# Editing a nanobody against RsfS

The target is ribosomal silencing factor RsfS from Nitrospirales: MNPRSKALEAAQAAIETKARDIVIFEVGELTTIADYMVICSAQSHRQVQAVMRHVENRLKNLKTLPQSIEGTEAAVWILMDYGDIMVHIFTNDIREYYGLDSVWGDAPSQVFENEPSTMAAGRTMG

The starting nanobody, numbered sequentially, is: QVQLQESGGGSVQAGGSLKLSCAASGRTSSILSTGWFRQAPGQDREFVATILKGGYTEYADSVKGRFTISRDNAKNTGYLQMNSLKPEDTAVYYCAAGIVPYLSRVAYALYWGQGTQVTVSS

The predicted pose of the binder on its target:
């Protein structure tokens, strides 16, 4: 499975486990670490772990295994390393504290909405 | 865009101590973790210690209890206090910086220093 498809499947798993603020950054032109970074938030350490398990299971069913998973005990920031993609799962406060999104602010990105219907229609500013 | 410069290496007898420093300059706001790796002649570069901006630390088993990593965020400088040094600790020590919670692999490093030699004689 190509890197972009892996990133999209991981984002879909995050949607299914009700993660928020799901973003894929296309970072392959900026770094050798990965081609894509998937970043999402959960409201608790238990939800962070649930998102991680669902991403792992979904990708495992597509014959894709992580090279490593780090941060699972504290579960405030989990890194799932698949080689060509990395999945970052944060609690909301830890995501804001570290500001990982701004590190990749120059990279192309795609935002995913966690809506019950298909596409979110408009947002209130502020 | 980030430069790392190590200092504090040198020679010491077994049982002695050294403190390494890693000064970061440039766009340091993009660095969330720093770490130390070491390489003995003919060996692969191996993880020693890492520290996340918020203070979380991790150590290789071979240095736990003897080495302490720390960071002064105001000075953008990391430190590695090495106590109870053994001849097996002899290596070139490299400072590294990245954006992962555990900078435990060479592949995770975005930036590297030039290295500083540590020699521990018996």
């Amino acid at each position: 499975m190509n890197p972009r498809s892996k990133a999209l499947e991981a984002a879909q798993a995050a949607i299914e486990t009700k993660a928020r603020d799901i973003v894929i950054f296309e970072v392959g032109e900026l770094t050798t670490i990965a081609d894509y970074m998937v970043i999402c938030s959960a409201q608790s350490h238990r939800q962070v772990q649930a998102v991680m398990r669902h991403v792992e299971n979904r990708l495992k069913n597509l014959k894709t295994l992580p090279q490593s998973i780090e941060g699972t005990e504290a579960a405030v920031w989990i890194l799932m390393d698949y080689g060509d993609i990395m999945v970052h799962i944060f609690t909301n406060d830890i995501r804001e504290y570290y500001g990982l999104d701004s590190v990749w602010g120059d990279a192309p990105s795609q935002v995913f909405e966690n809506e019950p219907s298909t596409m979110a229609a408009g947002r209130t500013m502020g | 865009q980030v430069q790392l410069q190590e200092s504090g290496g040198g020679s010491v007898q077994a049982g002695g101590s050294l403190k390494l420093s890693c000064a970061a300059s440039g766009r340091t706001s993009s660095i969330l973790s720093t770490g130390w790796f070491r390489q003995a002649p003919g060996q692969d570069r191996e993880f020693v210690a890492t520290i996340l901006k918020g203070g979380y630390t991790e150590y290789a088993d071979s240095v736990k209890g003897r080495f302490t990593i720390s960071r002064d965020n105001a000075k953008n400088t990391g430190y590695l206090q090495m106590n109870s040094l053994k001849p097996e600790d002899t290596a070139v020590y490299y400072c590294a910086a990245g954006i992962v919670p555990y900078l435990s692999r060479v592949a995770y490093a975005l930036y590297w220093g030039q290295g500083t030699q540590v020699t521990v004689s018996s």

All structures and outcomes here are model predictions, untested by experiment.

## Leu32Ile, Ile99Leu, Pro101Met

Q: In the nanobody's CDR1, Leu32 touches target Tyr98 and Leu100. In CDR3, Ile99 meets target Leu100, Val103 and Trp104, and Pro101 meets target Trp77 and Leu79. What does reshaping all three do?

A: The calculation disfavors it, so the starting design remains the parent. No reliable pose emerges, leaving the cause open.

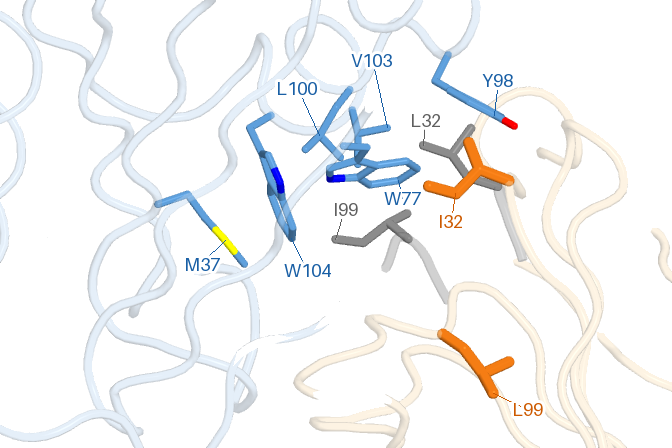
Leu32Ile and Ile99Leu overlaid on the parent's pose, with old side chains gray, new ones orange, and target residues, including Tyr98 and Trp104, blue. The close-ups each come from a single predicted structure, whose polar contacts are dashed; only those that persist from model to model count as bonds in the text.

## Pro101Phe, Tyr102Asn, Tyr108Phe

Q: Pro101 rests on target Trp77 and Leu79, and Tyr102 on target Glu70 and Gly71. Tyr108 hydrogen-bonds to target Ser68 and Asp81 and lies against Asp81 and Met86. How does this CDR3 variant fare?

A: It is a predicted loss and is dropped. Its placement is uncertain, but phenylalanine lacks Tyr108's hydrogen-bonding hydroxyl, which may contribute.

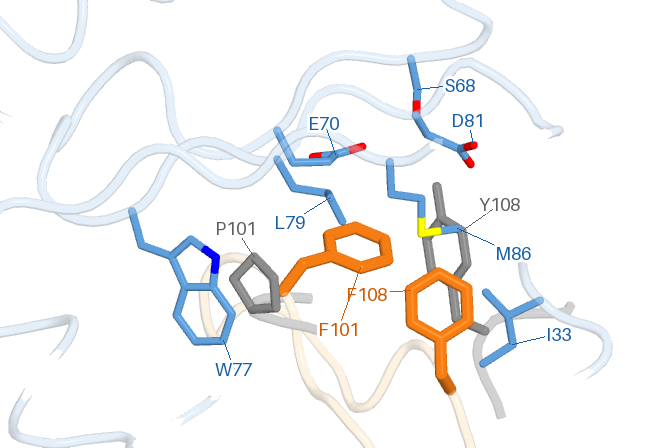
Tyr108Phe and Pro101Phe with target Ser68, Trp77 and Asp81.

## Leu32Gly, Leu110Phe

Q: Leu32 contacts target Tyr98 and Leu100, while CDR3's Leu110 contacts target Ile33. What if one shrinks and the other grows?

A: The modelled interaction gets weaker, and the parent stays. No dependable pose results; glycine may leave a hydrophobic patch uncovered.

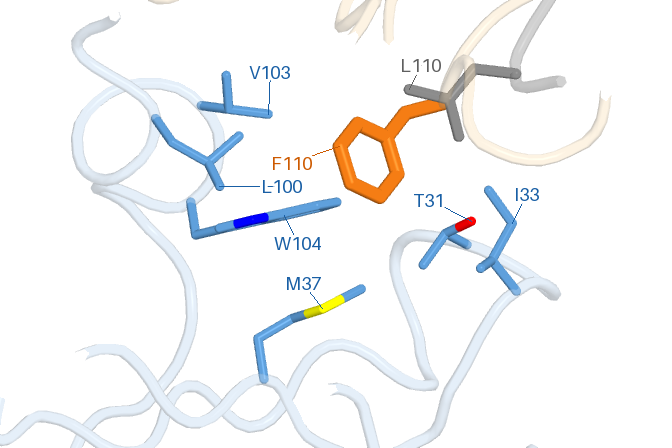
Leu110Phe with target Thr31 and Ile33.

## Ser30Leu, Leu32Tyr, Tyr108Val

Q: CDR1's Ser30 grazes target Val103, Leu32 meets target Tyr98 and Leu100, and Tyr108 engages target Ser68, Asp81 and Met86. What follows from enlarging the first two and shortening the third?

A: A predicted loss, so nothing carries forward. The pose is unresolved, although valine cannot supply tyrosine's reach or hydrogen bonds.

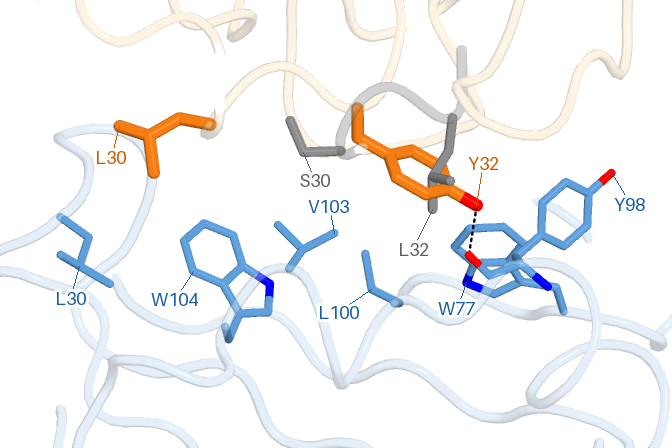
Leu32Tyr and Ser30Leu with target Tyr98, Leu100 and Val103.

## Pro101Leu, Arg105Gln

Q: Pro101 sits against target Trp77 and Leu79, and CDR3's Arg105 forms a salt bridge with target Asp81. How do leucine and glutamine compare?

A: They are disfavored and discarded, with no trustworthy pose. Losing proline's rigidity or arginine's charge could be responsible.

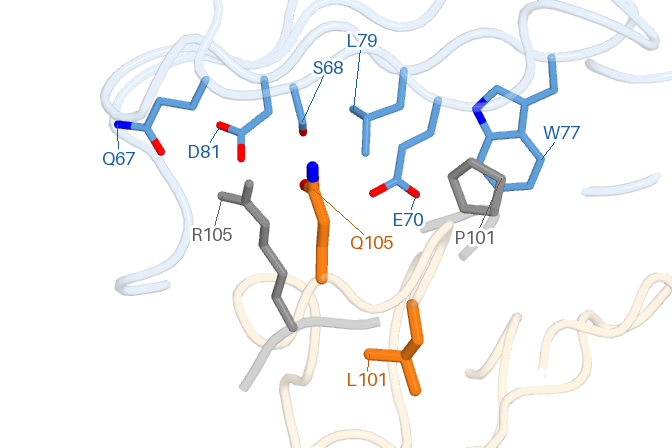
Pro101Leu and Arg105Gln overlaid on the parent's pose, with target Trp77 and Asp81.

## Leu32Val, Tyr102Leu, Ala107Leu

Q: Leu32 touches target Tyr98 and Leu100, Tyr102 lies along target Glu70 and Gly71, and CDR3's Ala107 brushes target Ile33. What do these aliphatic replacements do?

A: They weaken the modelled interaction, and the parent is kept. Without a credible pose, contacts cannot explain why.

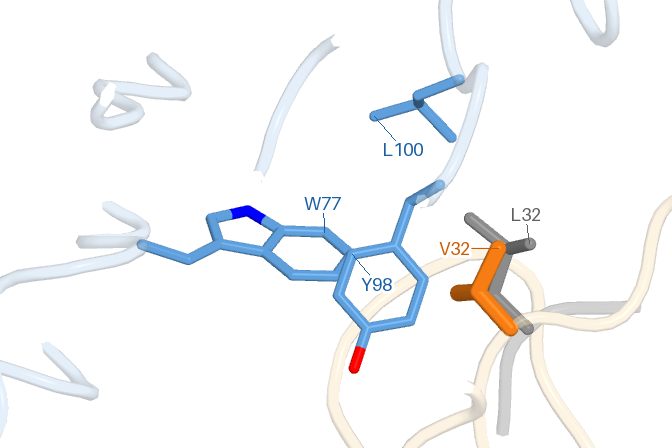
Leu32Val with target Trp77, Tyr98 and Leu100.

## Leu32Gly, Tyr56Phe, Tyr108Ala

Q: Leu32 meets target Tyr98 and Leu100, CDR2's Tyr56 has no lasting partner, and Tyr108 engages target Ser68, Asp81 and Met86. What does trimming each do?

A: The calculation disfavors the variant, which is set aside. Its pose is uncertain, but stripping two contacting side chains plausibly costs packing.

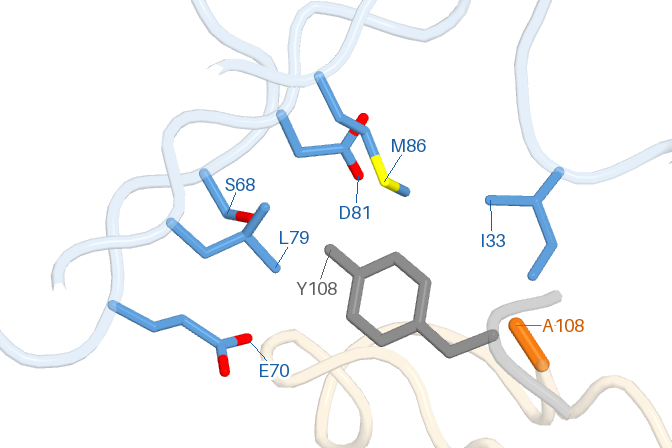
Tyr108Ala overlaid on the parent's pose, with target Ser68, Asp81 and Met86.

## Leu32Gly, Leu52Pro, Gly54Lys

Q: All three old residues meet target Tyr98: Leu32 also touches target Leu100, CDR2's Leu52 also touches target Trp77, and Gly54 makes a backbone hydrogen bond. What is predicted?

A: A loss, leaving the parent unchanged. No reliable pose is found; adding proline and removing glycine might distort CDR2.

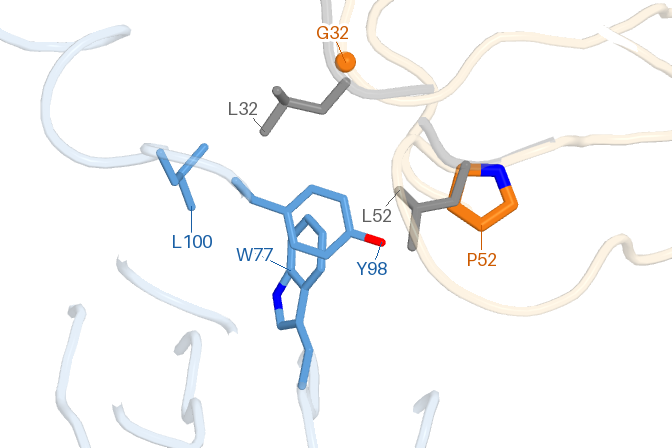
Leu32Gly and Leu52Pro overlaid on the parent's pose, with target Trp77, Tyr98 and Leu100.

## Ser30Arg, Arg105Thr, Tyr108Gly

Q: Ser30 skims target Val103, Arg105 pairs with target Asp81, and Tyr108 engages target Ser68, Asp81 and Met86. How does shifting bulk from CDR3 to CDR1 fare?

A: The modelled interaction weakens, and the edits are dropped. The pose is undetermined, though removing both side chains that held Asp81 is a likely cost.

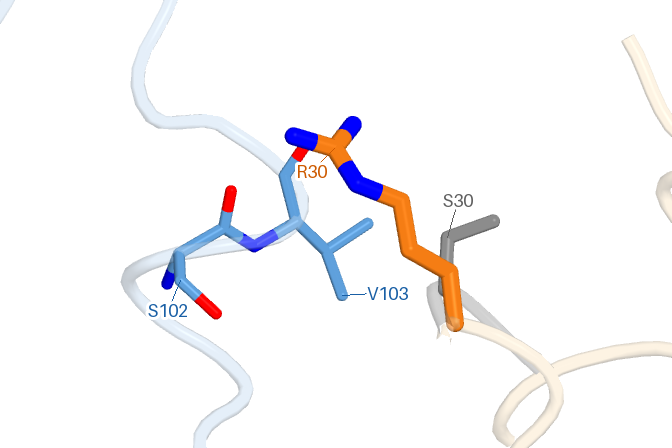
Ser30Arg overlaid on the parent's pose, with target Ser102 and Val103.

## Leu32Met, Ala107Arg

Q: Leu32 contacts target Tyr98 and Leu100, and Ala107 brushes target Ile33. What do longer side chains do here?

A: They bring a predicted gain, and this variant becomes the parent. Met32 keeps both contacts and adds target Trp77. Arg107 forms a salt bridge with target Asp81 and hydrogen-bonds to the target's Ile33 backbone, while binder Ile99 also reaches Ile33. Flexible methionine may fit the aromatic surface better, and arginine can span an acid and a backbone carbonyl, but neither edit is isolated.

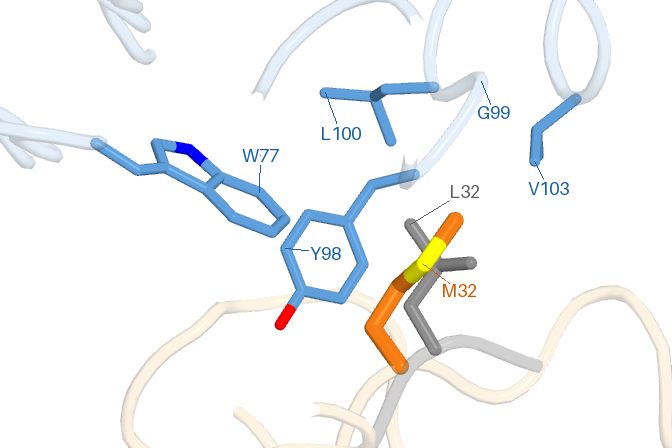
Leu32Met with target Trp77, Tyr98 and Leu100.

## Pro101Trp, Tyr102Ser, Arg107Lys

Q: Pro101 meets target Trp77 and Leu79, Tyr102 meets target Glu70 and Gly71, and Arg107 links target Asp81 and the Ile33 backbone. How does this variant compare?

A: It is a large predicted loss, and the parent stays. No convincing pose emerges. Lysine keeps the charge but lacks arginine's broad hydrogen-bonding group, and the other edits may disturb the loop.

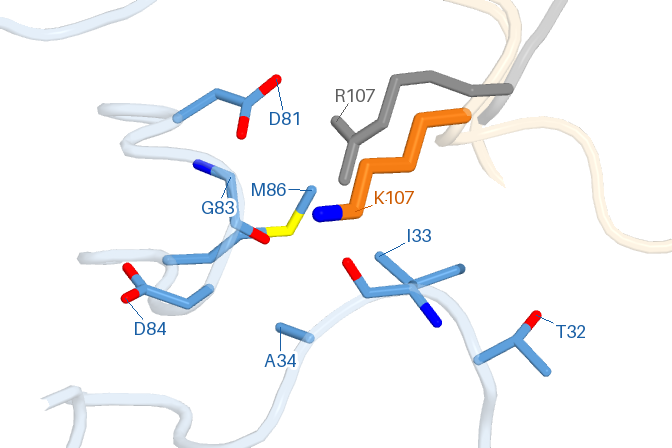
Arg107Lys overlaid on the parent's pose, with target Ile33, Asp81 and Gly83.

## Tyr102Trp, Leu110Phe

Q: Tyr102 rests on target Glu70 and Gly71, and Leu110 on target Ile33. What do bulkier aromatics do?

A: They are disfavored and left behind. Trp102 has no persistent contact, Phe110 only grazes target Thr31, and binder Ile99 loses target Ile33. The rings apparently fit these surfaces poorly.

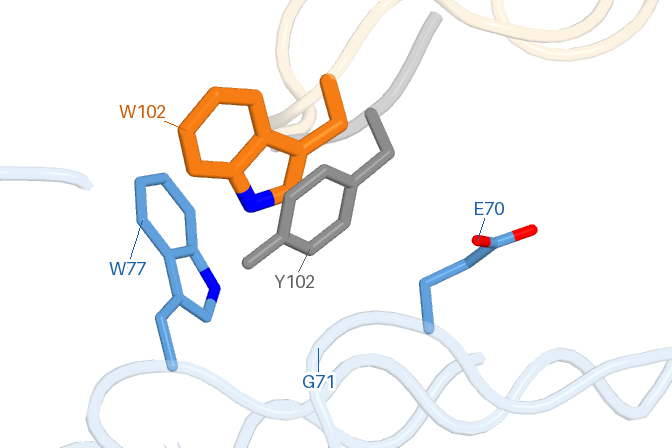
Tyr102Trp with target Glu70, Gly71 and Trp77.

## Ser30Tyr, Arg105Lys, Arg107Glu

Q: Ser30 skims target Val103, Arg105 now hydrogen-bonds to the target's Gln67 backbone, and Arg107 holds target Asp81 and the Ile33 backbone. What is the effect of these replacements?

A: The modelled interaction gets weaker, so the parent is retained. The pose is uncertain, but Glu107 would probably repel target Asp81.

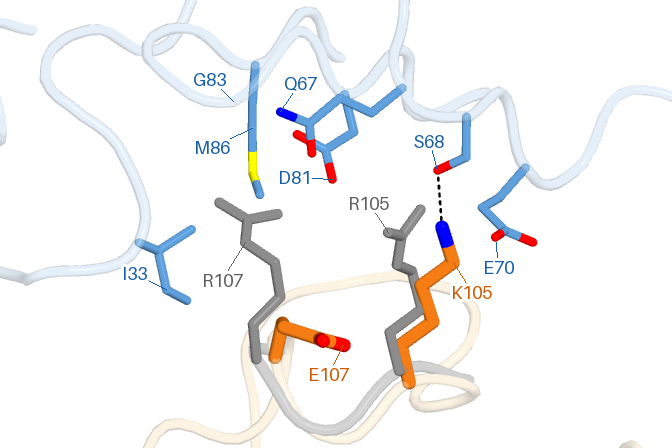
Arg107Glu and Arg105Lys with target Ile33, Gln67 and Asp81.

## Ser30Arg, Lys53Arg, Ile99Leu

Q: Ser30 lightly touches target Val103, CDR2's Lys53 grazes target Tyr98, and Ile99 contacts target Ile33 and Trp104. How does this combination fare?

A: The calculation favors it, making it the parent. Arg30 lies against target Leu30, Val103 and Trp104, hydrogen-bonds to Val103's backbone and forms a salt bridge with target Asp106. Arg53 remains peripheral, and Leu99 meets target Thr31 and Trp104.

Elsewhere, binder Val100 gains target Ile33, and Tyr102 gains target Leu79 and a hydrogen bond to Trp77's backbone. Binder Gly54 and Ser104 lose their hydrogen bonds, and Pro101 leaves target Leu79. Arginine's long stem and charged tip seem suited to the hydrophobic patch beside Asp106. Both Ser30Arg and Ile99Leu appeared in disfavored variants earlier, so context matters.

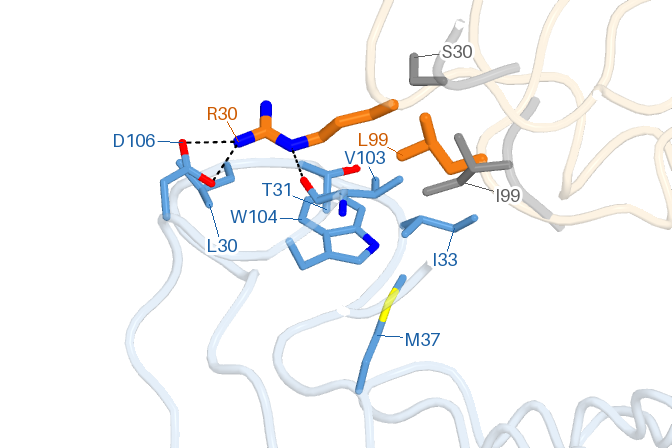
Ile99Leu and Ser30Arg with target Thr31, Val103, Trp104 and Asp106.

## Leu52Glu, Val100Ile, Leu110Asp

Q: Leu52 touches target Tyr98, CDR3's Val100 meets target Ile33 and Leu79, and Leu110 touches target Ile33. What do two acids and an extra carbon do?

A: The modelled interaction gets stronger, and all three edits are kept. Glu52 both touches and hydrogen-bonds to target Tyr98. Ile100 contacts target Ile33 and Met37. Asp110 rests on target Thr31, hydrogen-bonding to it and to the target's Thr32 backbone.

Binder Pro101 and Tyr102 gain packing on target Tyr98 and Trp77, respectively, while Arg30 loses target Trp104, Met32 loses Trp77, and Tyr102 loses Gly71. The acids probably exploit polar groups that leucine cannot, though credit cannot be divided among the edits.

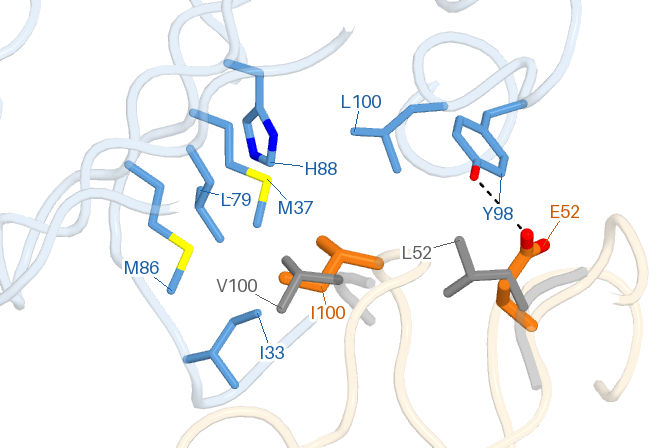
Val100Ile and Leu52Glu with target Ile33, Met37 and Tyr98.

## The resulting design

This last variant is the best overall, with a confidently modelled interface and a large predicted gain over the start. It carries Ser30Arg, Leu32Met, Leu52Glu, Lys53Arg, Ile99Leu, Val100Ile, Ala107Arg and Leu110Asp.

Its sequence is: QVQLQESGGGSVQAGGSLKLSCAASGRTSRIMSTGWFRQAPGQDREFVATIERGGYTEYADSVKGRFTISRDNAKNTGYLQMNSLKPEDTAVYYCAAGLIPYLSRVRYADYWGQGTQVTVSS

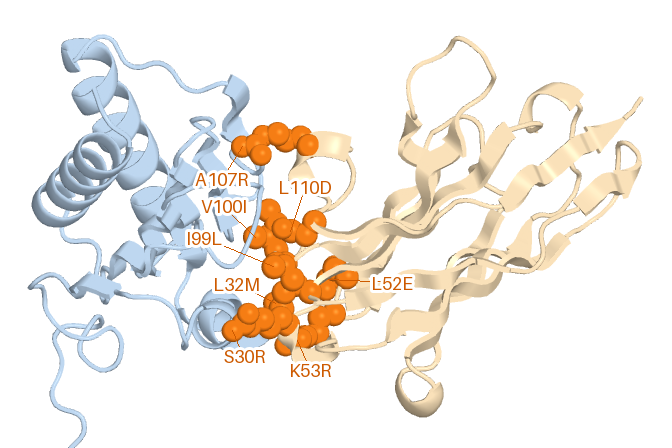
The final complex, with the target pale blue, the nanobody pale orange and changed side chains as orange spheres.

## What RsfS wants from a binder

The predictions favor a hydrophobic center. Binder Met32 covers target Tyr98 and Val103, Leu99 meets target Trp104, Ile100 meets target Ile33 and Met37, and Pro101 and Tyr102 rest on target Trp77.

Around it, they favor arginines facing the target's acids: binder Arg27 and Arg30 at Asp106, Arg105 at Glu70, and Arg107 at Asp81. Binder Tyr108 hydrogen-bonds to target Asp81 while covering Leu79 and Met86. Acids suit binder positions 52 and 110, beside the hydroxyls of target Tyr98 and Thr31.

They disfavor variants that replace binder Pro101, Tyr102, Arg105 or Tyr108, remove the side chain at 32, put phenylalanine at 110, or exchange Arg107 for lysine or glutamate. Every edit came with others, so these preferences are inferred from combinations.